Scientist: Which surface of the target does the binder cover?

Colleague: A mostly helical face of a hemerythrin-like metal-binding domain-containing protein from Eubacteriales, running from a nonpolar patch to a region rich in charged side chains. All structures and outcomes here are computed predictions, untested by experiment.

Scientist: The target sequence is: MAIKWRDSLAIGITEIDDQHKKLFEAIDKLFTACIQGKGKEEVVNTIKFLEDYTIVHFTDEQEMHKKYNYPERDAHRKIHDNFLKNFEKLKEQFEQEGASPLFISTINKQVVDWLIQHIGKADKAFAAFVKG

The starting 69-residue minibinder is: SRAERLFAAYVAVIEINRAALDPVDDAIWEVGDGDGELLAELEELRRRLEEMQDRMLPDLIRQYNEASQ

This is the structural model for those sequences.
Amino acid sequence: MAIKWRDSLAIGITEIDDQHKKLFEAIDKLFTACIQGKGKEEVVNTIKFLEDYTIVHFTDEQEMHKKYNYPERDAHRKIHDNFLKNFEKLKEQFEQEGASPLFISTINKQVVDWLIQHIGKADKAFAAFVKG
Amino acid sequence: SRAERLFAAYVAVIEINRAALDPVDDAIWEVGDGDGELLAELEELRRRLEEMQDRMLPDLIRQYNEASQ
């Protein structure tokens, strides 16, 4: 299992931290399904769940940004919008090539690394704003 | 099979790279703006780790595709 939550990713807002943990769990299931050669239907189901939960998560974060009148909320929303646009491309890539090494590399870079960097930078900036 | 071993090697490169990136990211966040020179060195290390992966993976993909035919 290559995709693990770690406590250093916590931003200190319980609802968001819990959702980040569930995102990591969903990503790990997708990655595992790909490397274990699970059938196409099972991989598609993990992709669908990850997308649906990501949308719920981004919506909840953006409502919290609005609640706190976070001055960088529009820039943060653009980052979320770009991720969802790229996720549509990732879904198309899976349809074209399945769980190929290239697809797994795309997950690792555009989903896994993206989420870690997004949490460590943009989400922690929001948490710092709330705290202070 | 050779294809299975190449696929496993491909996954291992990704996993090893992630194992190196995680503590580098933690160090970057711990340092923050507190030491600009150290932060720049850590960000360069992160960039080099990504470059190494990007260099290795295309060859593994090519060999995997050949072995899978």

How do they meet?

Colleague: On the binder's first helix, Phe7, Tyr10 and Val11 cover the target patch around Ile35, Pro101 and Ile104. Farther along, that helix meets target Arg6, Asp113 and Ile116. The second helix adds salt bridges and nonpolar contacts. Each step is made from, and compared with, the best design so far, the baseline.

Scientist: Assess whether P58G damages binding.

Colleague: It doesn't; predicted binding improves, and P58G enters the baseline. Neither residue at this second-helix position steadily touches the target, though binder Ile14 gains contact with target Ser105. Removing a proline may let the helix settle differently.

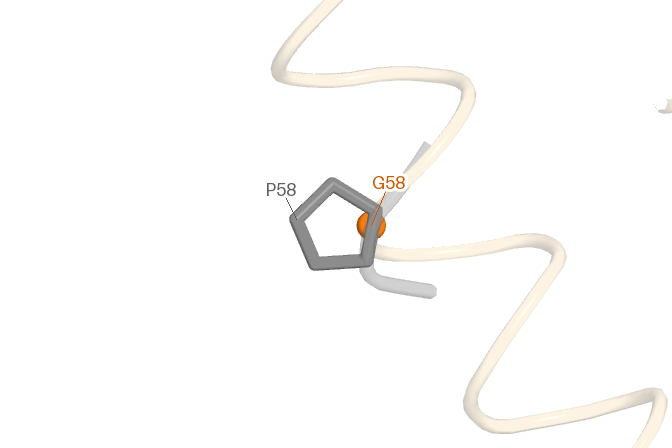
Binder substitution P58G, with the old residue gray and the new orange; target residues, blue in close-ups, are too distant to appear. Each close-up shows one of several predicted models, with close polar atoms joined by dashes; the discussion ignores those that don't recur across predictions.

Scientist: Claim: the N65D variant and the baseline bind about equally. True or false?

Colleague: True, as modelled. Neither asparagine nor aspartate makes a lasting target contact from this spot late in the second helix. The binder keeps Asn65.

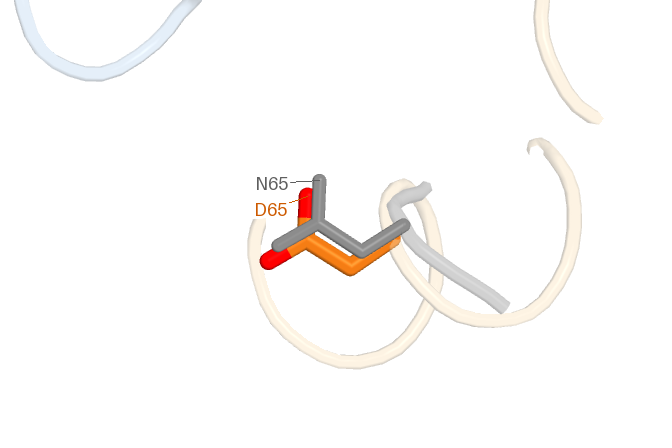
Binder substitution N65D, with no target residue near enough to draw.

Scientist: Does V11N make a better or a worse binder?

Colleague: A far worse one, by prediction, so Val11 stays. Asparagine still meets target Ile35, but putting a polar amide against that hydrocarbon probably costs it favorable interactions with water. Binder Ile14 and Arg18 also lose some packing.

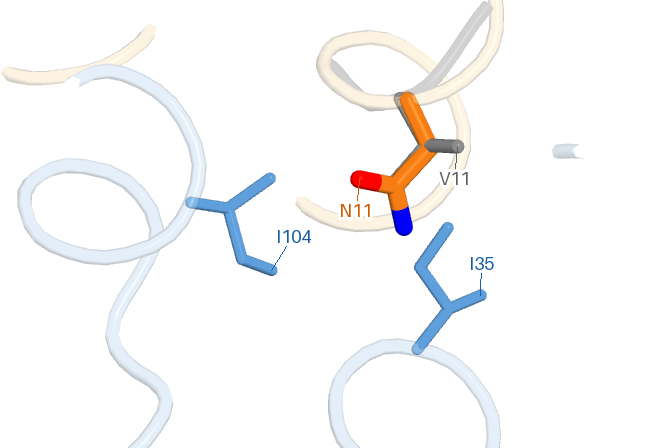
Binder substitution V11N beside target Ile35 and Ile104.

Scientist: Would R18D with D22S change binding?

Colleague: Yes, it is predicted to weaken, and the pair is dropped. Binder Arg18 forms a salt bridge with target Asp113 and lies against Ile116; Asp18 instead hydrogen-bonds to target Asn108. Binder Ser22 trades a salt bridge with target Arg6 for a hydrogen bond. Either first-helix change could contribute.

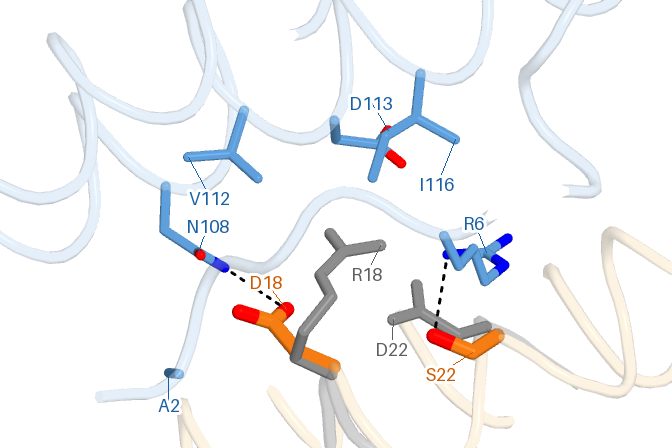
Binder substitutions R18D and D22S among target Arg6, Asn108, Asp113 and Ile116.

Scientist: Assess whether D54Q harms binding.

Colleague: It doesn't; computed binding is stable. The second helix loses its salt bridge to target Lys109, while binder Ile61 gains contact with target Pro101. That bridge seems dispensable, but the baseline stands.

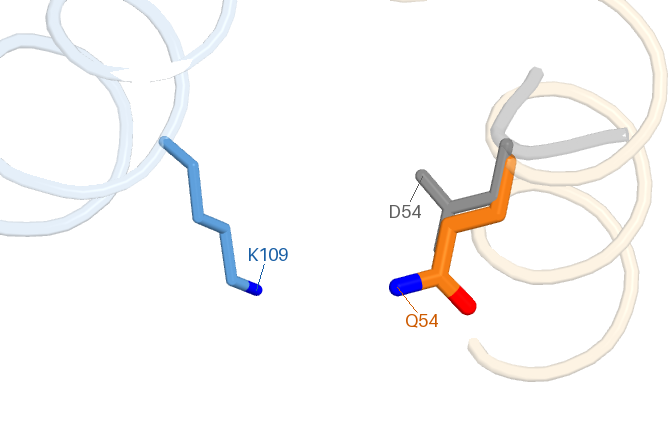
Binder substitution D54Q near target Lys109.

Scientist: True or false: D22A binds about as well as the baseline?

Colleague: True in the predictions, so Asp22 remains. Alanine gives up the salt bridge to target Arg6 but preserves the packing and backbone hydrogen bond, which may suffice. Binder Arg18 also exchanges its contacts with target Asp113 and Ile116 for a hydrogen bond to Asn108.

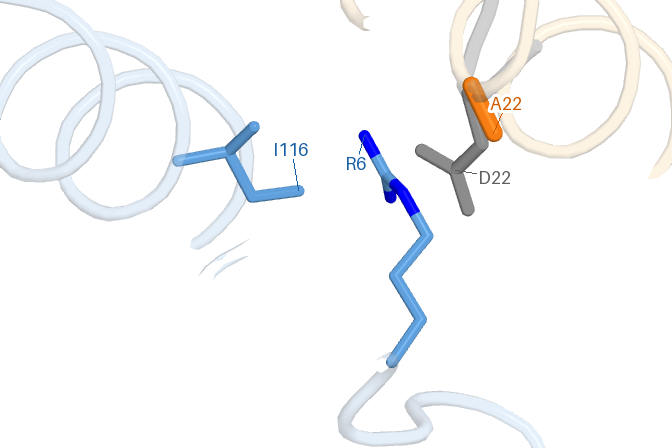
Binder substitution D22A with target Arg6 and Ile116.

Scientist: Is the binder better or worse with R46Q?

Colleague: Worse, as predicted binding goes, and Arg46 is retained. From the second helix, that arginine pairs with target Asp113, whereas glutamine only grazes target Gln117. Losing a positive charge near Asp113 is a plausible cause.

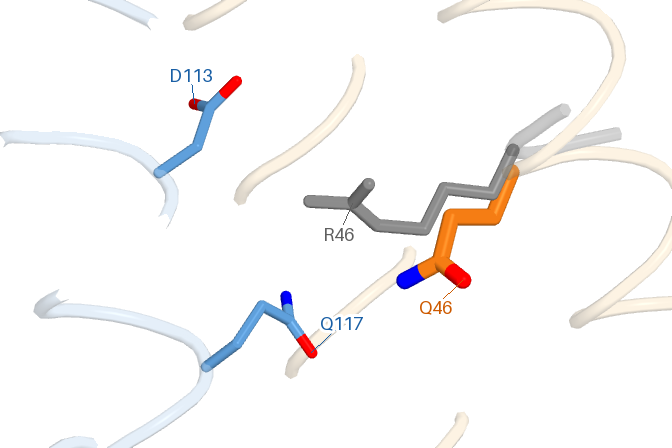
Binder substitution R46Q facing target Asp113 and Gln117.

Scientist: Would I61A plus Y64W bind any differently?

Colleague: No, essentially no differently in the model, and neither is kept. Binder Ile61 rests against target Leu102, while alanine merely brushes Pro101. Tryptophan at binder position 64 covers target Pro101 as tyrosine does, which may be enough for this end of the second helix.

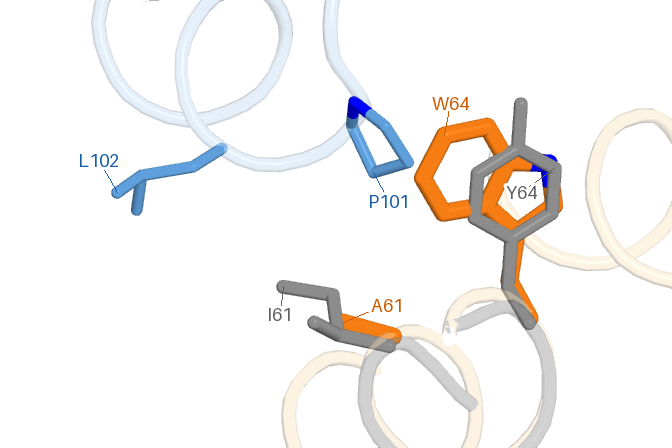
Binder substitutions I61A and Y64W beside target Pro101 and Leu102.

Scientist: Assess whether R18Q damages binding.

Colleague: It does; predicted binding suffers, so Arg18 stays. Glutamine loses the bridge to target Asp113 and only skims Asn108, Val112 and Ile116. Binder Phe7 also leaves target Ile35. Since the D22A variant tolerates losing that same bridge, arginine's reach and hydrogen bonding may matter alongside its charge.

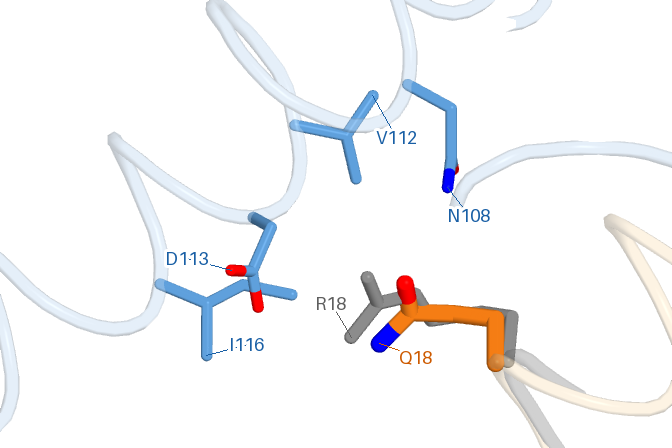
Binder substitution R18Q among target Asn108, Val112, Asp113 and Ile116.

Scientist: Claim: L21R with R46K roughly matches the baseline. True or false?

Colleague: True, by prediction, and the baseline holds. Binder Lys46 hydrogen-bonds to target Gln117 instead of bridging to Asp113. On the first helix, Arg21 forms a salt bridge with that aspartate, which leucine scarcely reaches. One bridge may compensate for the other.

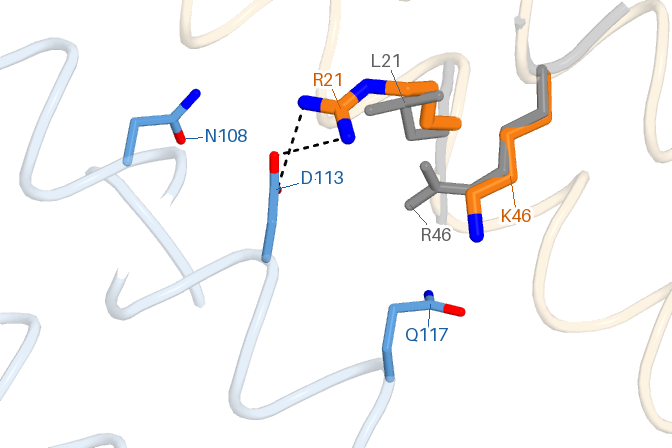
Binder substitutions L21R and R46K with target Asn108, Asp113 and Gln117.

Scientist: Do D25Y and W29V together make a better or a worse binder?

Colleague: A much worse one in the model; both are discarded. Binder Trp29 spans target Leu9, Ile116 and Gly120, whereas valine meets Gly120 and Lys124. Binder Tyr25 leans on target Ile116 and Gln117 but lacks aspartate's hydrogen bond to Gln117. Losing the broad tryptophan ring may hurt, though this step cannot separate the substitutions.

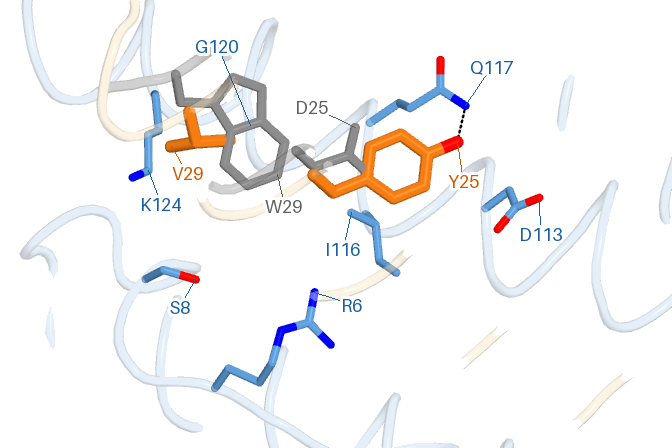
Binder substitutions D25Y and W29V near target Ile116, Gln117, Gly120 and Lys124.

Scientist: Would Y10V with V11I bind differently from the baseline?

Colleague: Yes, more strongly by prediction, and both are carried forward. Binder Val10 still contacts target Pro101, giving up tyrosine's hydrogen bonds to that residue's backbone and to Ser105. Binder Ile11 reaches target Ile104 as well as Ile35. A closer nonpolar fit may outweigh the lost bonds, but neither substitution can take sole credit.

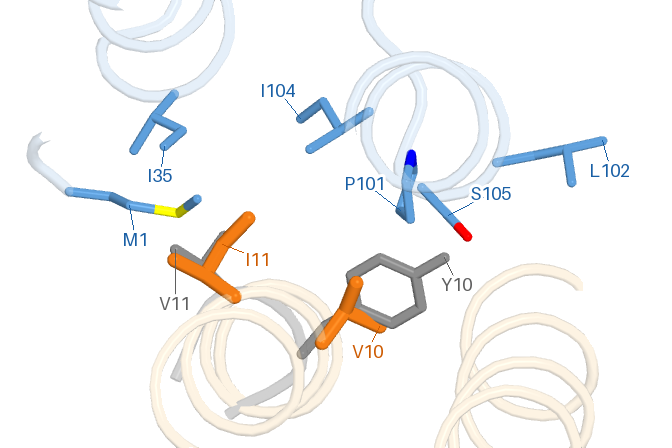
Binder substitutions Y10V and V11I with target Ile35, Pro101, Ile104 and Ser105.

Scientist: Assess whether L21A impairs binding.

Colleague: It doesn't; modelled binding holds steady. Binder Leu21 has only a glancing contact with target Asp113, so alanine probably forfeits little by having no steady one. The baseline is unchanged.

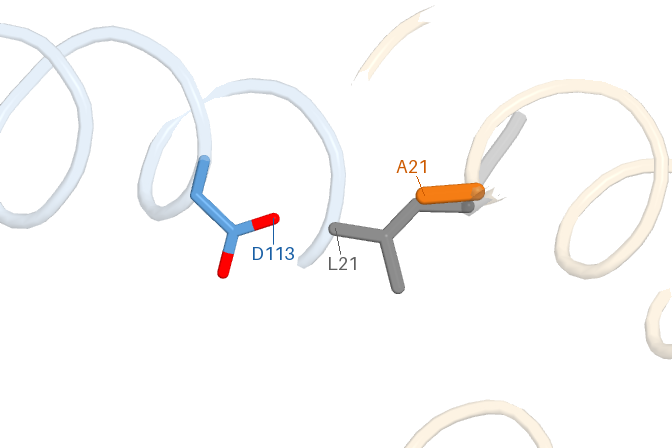
Binder substitution L21A near target Asp113.

Scientist: True or false: D22P with R46M binds about as well as the baseline?

Colleague: False; predicted binding is far worse, and neither is adopted. Binder Pro22 touches target Arg6 without a salt bridge, and Met46 loses arginine's contacts with target Asp113 and Gln117. Binder Trp29 also lifts from target Leu9 and Ile116. Proline may distort the first helix, compounding the lost charge pairs.

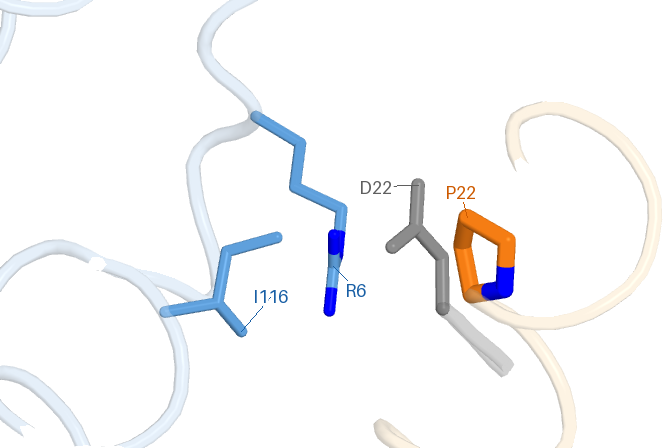
Binder substitution D22P with target Arg6 and Ile116.

Scientist: Is the binder better or worse with D25H and D26Y?

Colleague: Far worse, as computed, so both aspartates stay. Binder Asp25 hydrogen-bonds to target Gln117, while Asp26 bridges to target Arg6 and hydrogen-bonds to Ser8. The rings replace these bonds with packing, and binder Asp22 and Arg46 lose their salt bridges too. Bulk seems a poor replacement for polar pairing here.

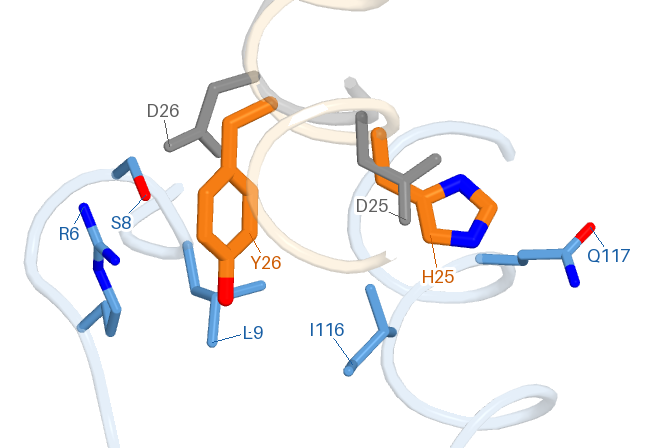
Binder substitutions D25H and D26Y among target Arg6, Ser8, Leu9, Ile116 and Gln117.

Scientist: Would V10A with Y64M alter binding?

Colleague: Yes, it is expected to be much weaker, and the pair is set aside. Both binder positions rest on target Pro101. Alanine hardly reaches it, while methionine keeps contact but offers no flat ring. Thinner coverage of that proline may be responsible, though the contacts change little for so large a drop.

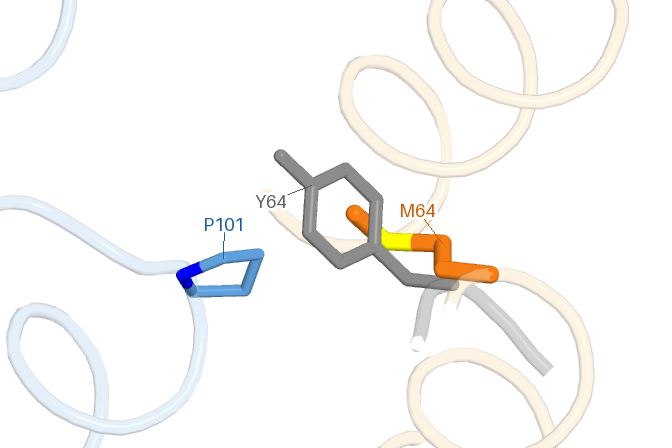
Binder substitution Y64M beside target Pro101.

Scientist: Assess whether D26W damages binding.

Colleague: It does; computed binding suffers, and the binder keeps Asp26. Tryptophan lies against target Ser8 but loses the hydrogen bond to it and the salt bridge to Arg6. Like the variant containing D26Y, this suggests a small acidic side chain suits the site better than an aromatic one.

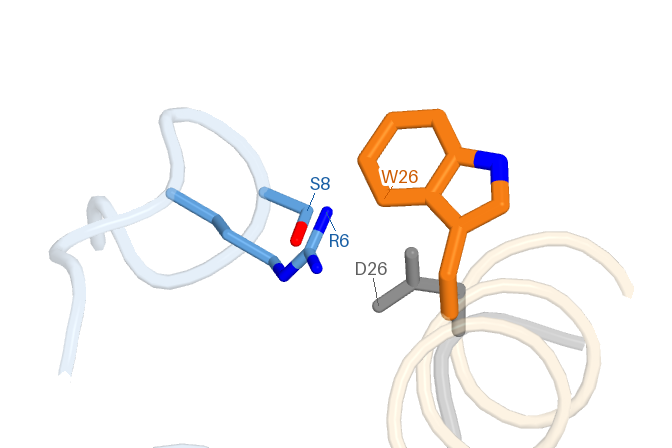
Binder substitution D26W with target Arg6 and Ser8.

Scientist: Claim: D54Y and the baseline bind about equally. True or false?

Colleague: True, according to the predictions, so Asp54 remains. Tyrosine replaces the salt bridge to target Lys109 with packing against it and hydrogen bonds to its backbone and to Asn108. With glutamine also tolerated, this binder position appears permissive.

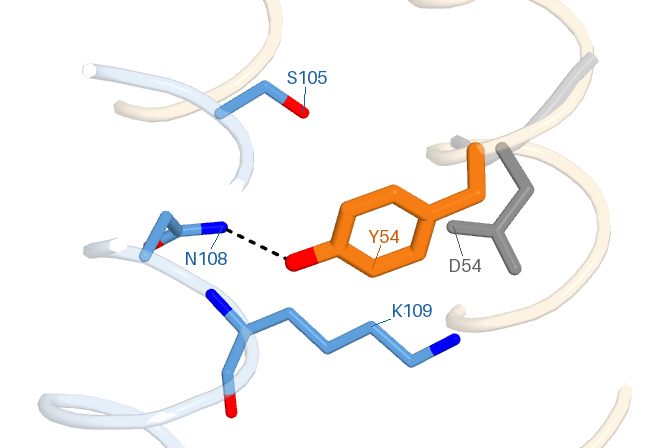
Binder substitution D54Y near target Ser105, Asn108 and Lys109.

Scientist: Which design is best overall?

Colleague: The one carrying P58G, Y10V and V11I. It is predicted to bind far better than the start, with a confidently modelled interface. Its sequence is: SRAERLFAAVIAVIEINRAALDPVDDAIWEVGDGDGELLAELEELRRRLEEMQDRMLGDLIRQYNEASQ

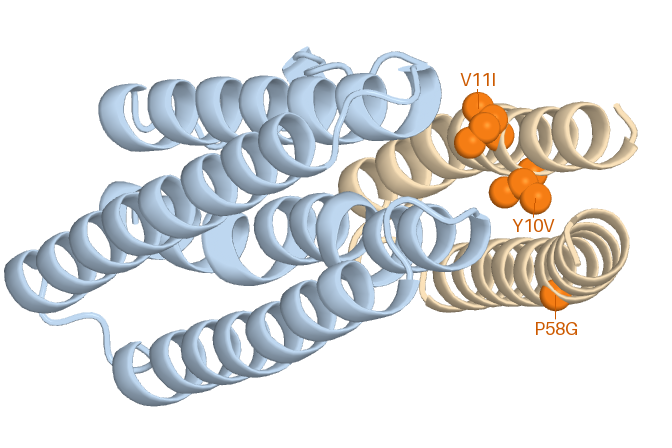
The final complex, with the target pale blue, the binder pale orange and side chains that differ from the start as orange spheres.

Scientist: What does this target want from a binder?

Colleague: The predictions favor nonpolar coverage of target Ile35, Pro101 and Ile104, supplied by binder Phe7, the Val10 and Ile11 pair, and an aromatic residue at 64. In the charged region, they favor binder Arg18 and Arg46 near target Asp113, and binder Asp26 facing target Arg6 and Ser8. Binder Asp25 and Trp29 look worth keeping, although the evidence comes only from paired substitutions. Away from the interface, glycine is preferred to proline at 58.

Binder positions 21, 54 and 65 tolerate the changes tried, and 22 accepts alanine. The predictions argue against a polar residue at 11, removing positive charge near target Asp113 without replacing it, and aromatic rings at binder position 26. Alanine at 10 and proline at 22 also deserve caution, since each belongs to a pair predicted to bind far worse.